User: The target is a MerR family DNA-binding transcriptional regulator from unclassified Bacillota.

Target sequence: MRLHGPDEPVYTIGVAARLLGVNPQTLRQIEREGLLEPARTEANMRLYSQNDLMLLQRICFLVREEGVNLAGVKMILQIESKHGNTTIRYREVTQRVSRGARPDEGNGNS

Starting minibinder: SENLEKFAASNKKMYKERIKRLMEDSKERIEELKEAGKDEEAEEVKKRTKRKRKAPIKRKKQIESRIKEEMERQEALAQQ

Co-folded model of the target and the binder:
Amino acid sequence: MRLHGPDEPVYTIGVAARLLGVNPQTLRQIEREGLLEPARTEANMRLYSQNDLMLLQRICFLVREEGVNLAGVKMILQIESKHGNTTIRYREVTQRVSRGARPDEGNGNS
Amino acid sequence: SENLEKFAASNKKMYKERIKRLMEDSKERIEELKEAGKDEEAEEVKKRTKRKRKAPIKRKKQIESRIKEEMERQEALAQQ
Repeated sequence: MRLHGPDEPVYTIGVAARLLGVNPQTLRQIEREGLLEPARTEANMRLYSQNDLMLLQRICFLVREEGVNLAGVKMILQIESKHGNTTIRYREVTQRVSRGARPDEGNGNS
Repeated sequence: SENLEKFAASNKKMYKERIKRLMEDSKERIEELKEAGKDEEAEEVKKRTKRKRKAPIKRKKQIESRIKEEMERQEALAQQ
């Protein structure tokens, strides 16, 4: 196997979901919310790069471990982008934006 | 394999920080309750914190195991 650059799309949705510990449908939902758009093969199969995995790792962590819905994840990522790694009051953000979301059992399905 | 090691290190850091924050918040709350003479409530916070730690620790280990399996799979394919 050749080493791939960090932006080269190489991981299928099944592999990515397994590495992230989530159901593949979670990754499709993240795409639908506009948080990350993966590359596509000619057969329209999703492929994720290493950089995609690192971003997805952060997104999935916020959803599963901090209980943040995807709208709240978008807000947190925007704040982090503008201020680097500034202090974020997760309790205040999660309380305002995570209501109404129906979380799965809190573990990914593989 | 270098990419997956980076992924694993980032995962470990995020979970370590989450667990550390949980323990620090718990310690502060327990001290407040003990100063107020509410030892039974302090013990309940301690029990709840122990339960709250179980899920992220288990998830961290499951993800680490899956990363290791994928690294082994890639290494095996490179030998063919």

Reply: All structures and binding effects here are predictions, not measurements, and may be mistaken.

User: Is the binder's p.Phe7Trp/p.Arg66Trp variant a weaker or stronger partner for the target?

Reply: Far weaker, the prediction says. Binder Phe7, in the first helix, nestles among target Leu19, Leu20, Leu53, Met54 and Gln57, while Arg66, in the second, lies against target Arg18. The variant has no reliable placement. Tryptophan may crowd the Phe7 site, but this trial cannot separate the mutations.

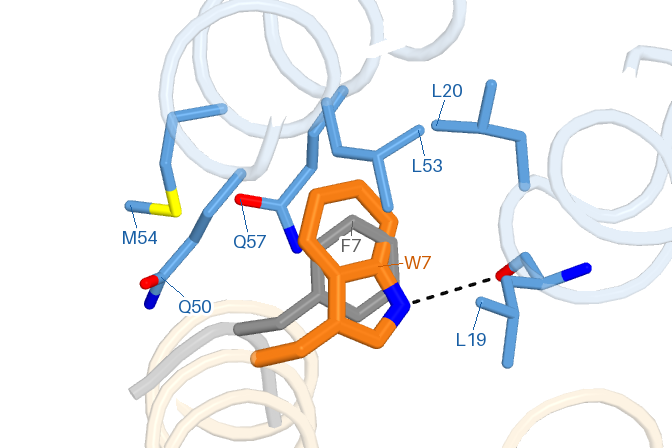
The p.Phe7Trp site, with the old side chain gray, the new one orange and target residues, including Leu19, Leu53 and Gln57, blue. Each close-up shows one of several predicted models, with close polar atoms joined by dashes; the description keeps to bonds found in a majority of the models.

User: Does p.Glu70Arg/p.Gln74Ile leave binding unchanged?

Reply: No, predicted binding drops sharply. Binder Glu70 rests on target Leu19, and Gln74 only grazes target Tyr11. No dependable complex emerges after the change; repulsion between the new arginine and target Arg18 is one possible cause.

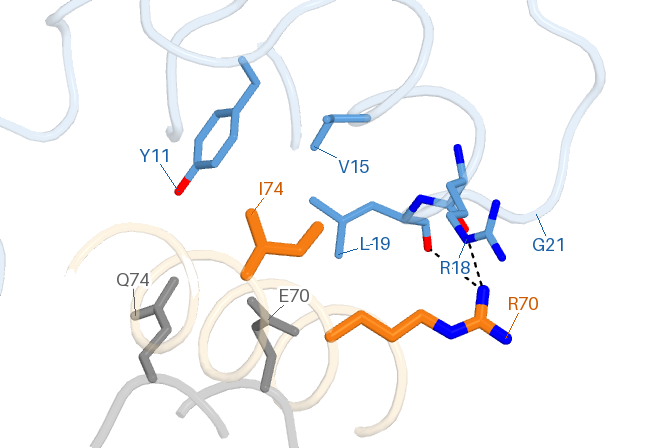
The p.Glu70Arg/p.Gln74Ile sites with target Tyr11, Arg18 and Leu19.

User: Predict the consequence of p.Met14Arg for target engagement.

Reply: Much weaker engagement is expected. Binder Met14 fits against target Gln57, Arg58 and Phe61. Arginine plausibly disrupts that packing and repels Arg58, though its own position is uncertain.

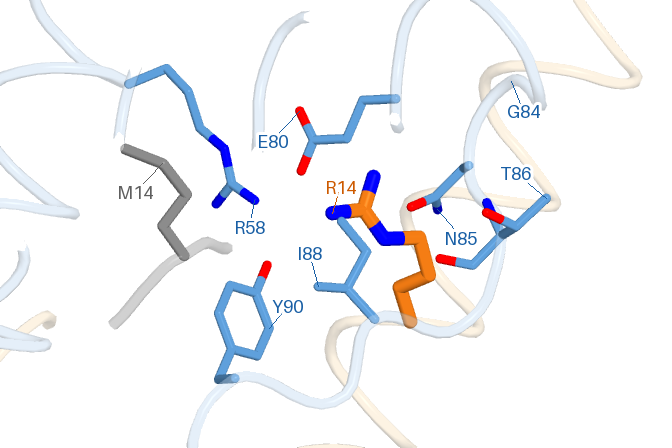
The p.Met14Arg variant overlaid on the earlier pose, with target Arg58, Glu80 and Tyr90.

User: Does p.Glu2Arg make a weaker or stronger partner?

Reply: Far weaker, as modelled, with no trustworthy bound arrangement. Binder Glu2 merely brushes target Leu3, so the contacts do not explain the loss.

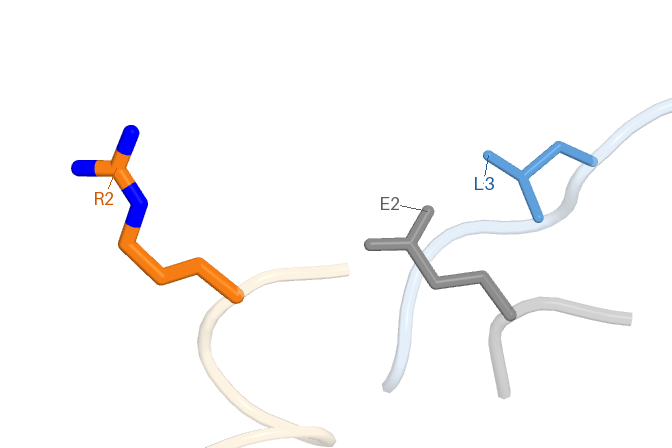
The p.Glu2Arg variant overlaid on the earlier pose, with target Leu3.

User: Is binding unchanged by p.Phe7Ile/p.Met14Val?

Reply: No, computed binding falls steeply, and the binder cannot be placed reliably. These smaller, beta-branched residues may underfill the sites around target Leu53 and Phe61, or suit the helix less well. The starting design remains the current lead.

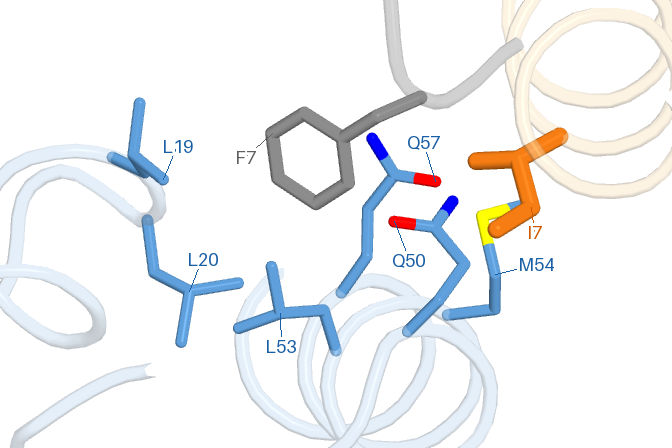
The p.Phe7Ile site overlaid on the earlier pose, with target Leu19, Leu53 and Met54.

User: What should p.Phe7Leu/p.Ile63Met do to engagement?

Reply: It is predicted to strengthen it, and this becomes the current lead. Binder Leu7 keeps target Leu53, Met54 and Gln57 but gives up Leu19 and Leu20. Binder Met63 now sits against those two leucines, which Ile63 hardly reaches, and binder Arg66 gains a hydrogen bond to the target Leu19 backbone. The helices may be sharing out the hydrophobic patch, but neither mutation can be credited alone.

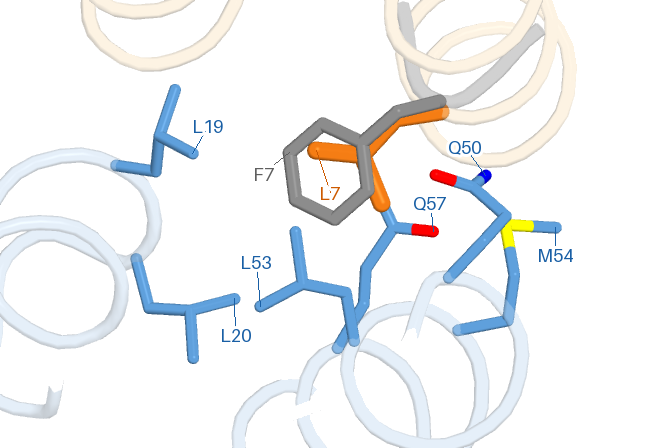
The p.Phe7Leu site with target Leu19, Leu20, Leu53 and Met54.

User: Is the p.Met14Leu/p.Glu70Leu variant weaker or stronger?

Reply: Weaker than the current lead, by prediction. Binder Leu14 retains target Gln57 and Phe61 but loses Arg58. Binder Leu70 still touches target Leu19 but cannot form the salt bridge that Glu70 makes with target Arg18. Either loss could matter.

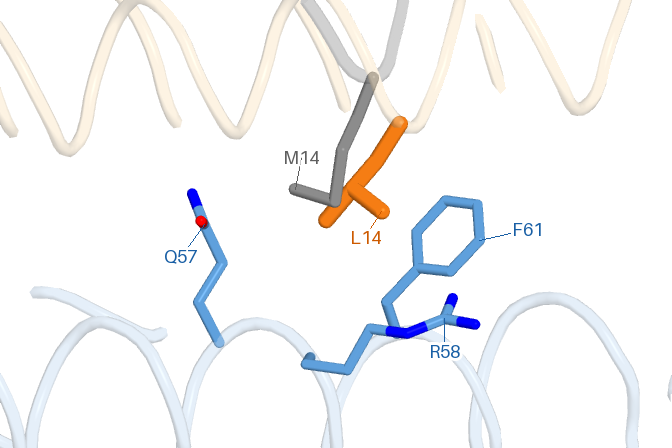
The p.Met14Leu site with target Gln57, Arg58 and Phe61.

User: Does p.Leu7Lys leave binding unchanged?

Reply: No, modelled binding goes far down, leaving no credible pose. Binder Leu7 lies against target Leu53, Met54 and Gln57, and burying a charge on that largely nonpolar surface is probably costly.

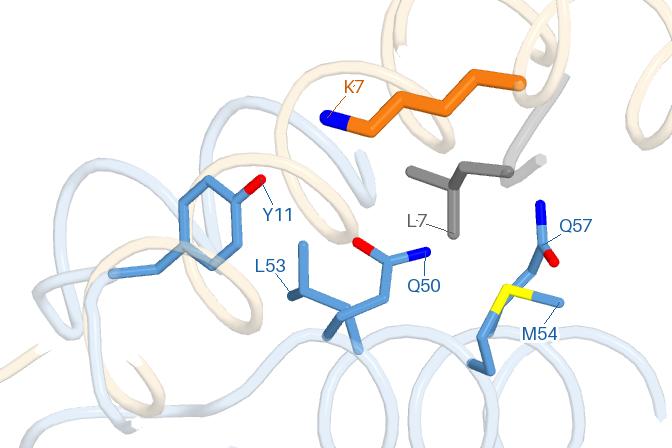
The p.Leu7Lys variant overlaid on the earlier pose, with target Leu53, Met54 and Gln57.

User: Predict the effect of p.Asn3Phe on engagement.

Reply: Stronger engagement is expected, and the mutation joins the current lead. Binder Asn3 contacts only target Gln50, whereas Phe3 spans Tyr11, Gln50, Leu53 and Met54. The ring appears to extend the hydrophobic interface enough to outweigh a lost backbone hydrogen bond to Gln50.

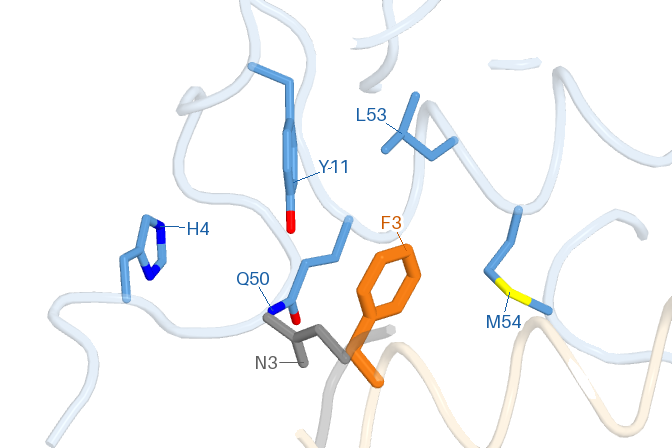
The p.Asn3Phe site with target Tyr11, Gln50, Leu53 and Met54.

User: Is the p.Met63Ile variant a weaker or stronger partner?

Reply: Apparently neither, in the prediction. Both side chains contact target Leu20. Isoleucine adds target Gly21, while binder Arg66 loses its hydrogen bond to target Leu19. Either hydrophobic residue seems adequate here, and Met63 stays.

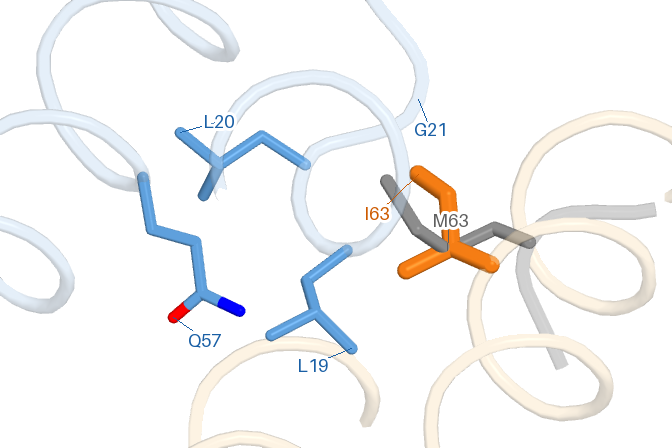
The p.Met63Ile site with target Leu19, Leu20 and Gly21.

User: Does p.Arg66Asn leave binding unchanged?

Reply: Yes, predicted binding is about the same. Binder Arg66 touches target Leu19 and Gly21; Asn66 instead hydrogen-bonds to target Arg18. The binder shifts, and its Glu69 pairs with that arginine, perhaps compensating. The mutation is not kept.

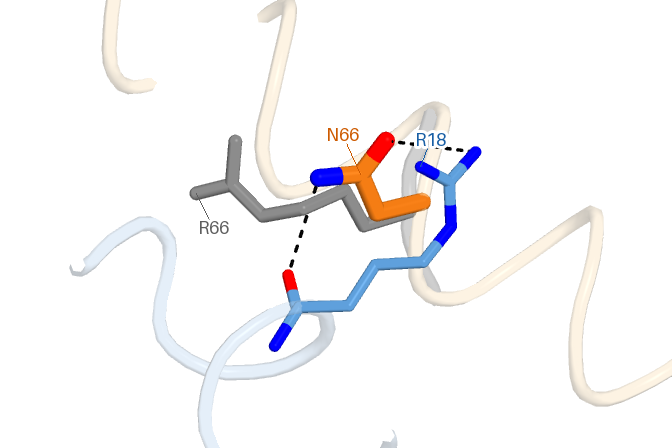
The p.Arg66Asn site with target Arg18, the old binder overlaid on the new pose.

User: What follows for engagement from p.Arg66Leu?

Reply: Essentially no change is expected. Binder Leu66 scarcely meets the target and loses the hydrogen bond to the target Leu19 backbone, while binder Glu70 gains a salt bridge to target Arg18. Arg66 seems dispensable, though the current lead retains it.

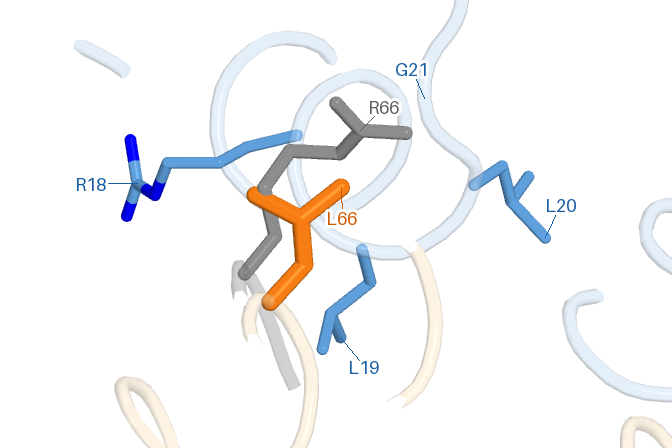
The p.Arg66Leu site with target Arg18, Leu19 and Gly21.

User: Is the p.Leu7Phe/p.Glu32Phe/p.Pro56Leu variant weaker or stronger?

Reply: Stronger, as computed, and all three mutations enter the current lead. In a shifted pose, binder Phe7 adds target Leu20 and Leu53 to the contacts of Leu7. Binder Leu56 leans on target Glu65, which proline only skims, and removing proline may steady the second helix. Binder position 32 makes no lasting contact either way. Their separate contributions are unknown.

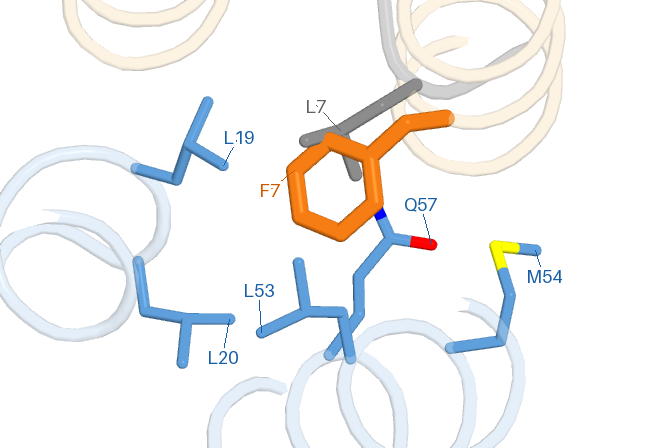
The p.Leu7Phe site with target Leu19, Leu20, Leu53 and Met54.

User: Does binding stay the same with p.Tyr15Trp/p.Met63His?

Reply: No, predicted binding goes down. Binder Trp15 still meets target Phe61 and Glu65 but lacks tyrosine's hydrogen bond to Glu65. The more polar His63 hardly reaches target Leu20, where Met63 rests. Either could be responsible, and neither is kept.

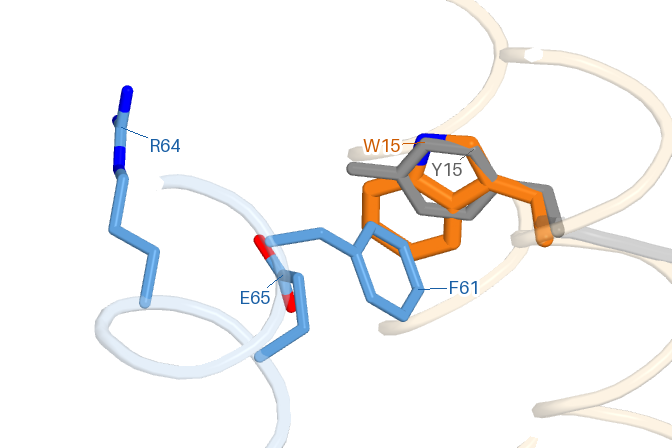
The p.Tyr15Trp site with target Phe61, Arg64 and Glu65.

User: Predict the consequence of p.Arg18His/p.Arg21Trp/p.Met63Glu.

Reply: Weaker engagement is expected, so the current lead stands. Both binder arginines lose their salt bridges to target Glu66, and the pose moves. His18 keeps contact with target Phe61 and Glu65, Trp21 meets target Arg91, and Glu63 trades packing against target Leu20 for a salt bridge to target Arg64. The new contacts apparently fall short of the old.

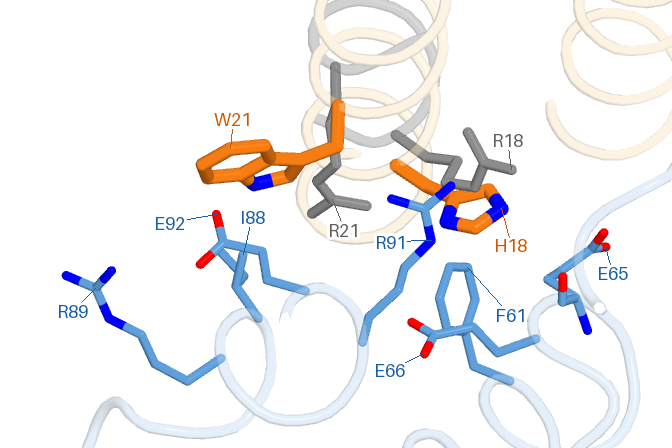
The p.Arg18His/p.Arg21Trp sites with target Phe61, Glu65, Glu66 and Arg91.

User: Does p.Glu2Leu/p.Phe3Lys make a weaker or stronger partner?

Reply: Weaker, as modelled, and it is set aside. The binder shifts, and its Lys3 offers only a backbone hydrogen bond to target Gln50 in place of the ring's broad packing. Binder position 2 has no stable contact before or after, so losing Phe3 is the likelier cause, though it is not isolated.

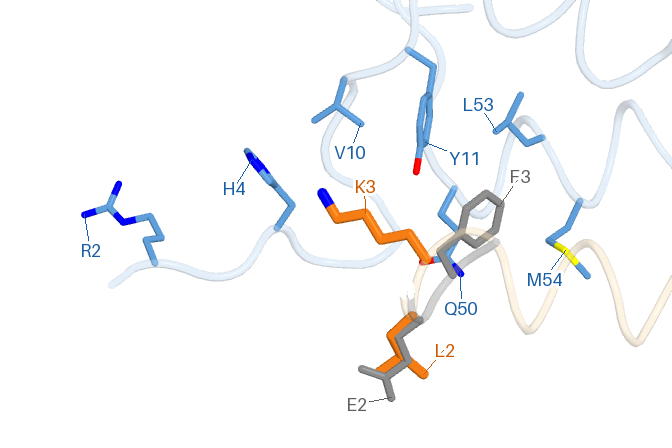
The p.Glu2Leu/p.Phe3Lys sites with target Tyr11, Gln50, Leu53 and Met54.

User: Does p.Glu2Gln leave binding unchanged?

Reply: Yes, computed binding is about the same, consistent with neither side chain holding on to the target. The current lead keeps Glu2.

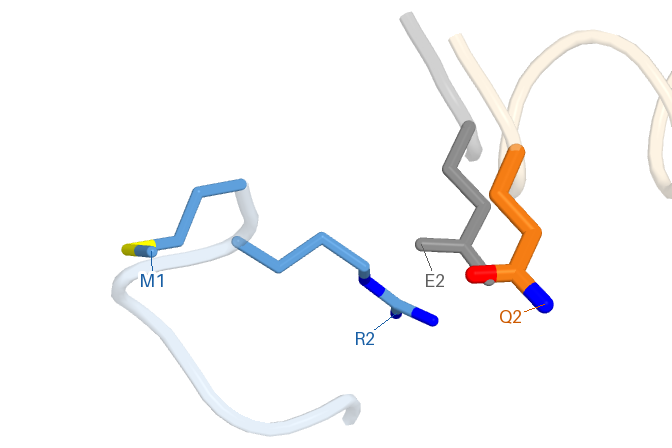
The p.Glu2Gln site with target Met1 and Arg2.

User: Which design is best overall?

Reply: The one carrying p.Asn3Phe/p.Glu32Phe/p.Pro56Leu/p.Ile63Met relative to the start, with Phe7 restored. Its predicted binding is far better than the starting design's, and its interface is modelled confidently.

Final sequence: SEFLEKFAASNKKMYKERIKRLMEDSKERIEFLKEAGKDEEAEEVKKRTKRKRKALIKRKKQMESRIKEEMERQEALAQQ

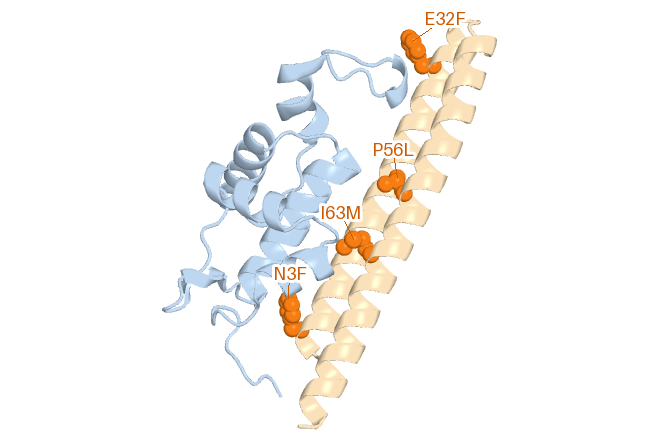
The whole final complex, with the target pale blue, the binder pale orange and side chains differing from the start as orange spheres.

User: What does this target want from a binder?

Reply: The predictions favor hydrophobic coverage of target Leu19, Leu20, Leu53 and Met54. On the binder, that means phenylalanine at 3, phenylalanine or leucine at 7, and methionine or isoleucine at 63. They also favor keeping binder Met14 and Tyr15 against target Phe61, along with polar links from binder Tyr15 to target Glu65, binder Arg18 and Arg21 to target Glu66, and binder Glu70 to target Arg18. Support for those links, and for binder Leu56, comes only from combined mutations. Binder position 66 tolerates quite different side chains.

The predictions argue against positive charge at binder positions 7 and 14 and, for unclear reasons, arginine at 2. Combinations that put tryptophan or isoleucine at 7, lysine at 3, or a polar residue at 63 are also expected to weaken binding.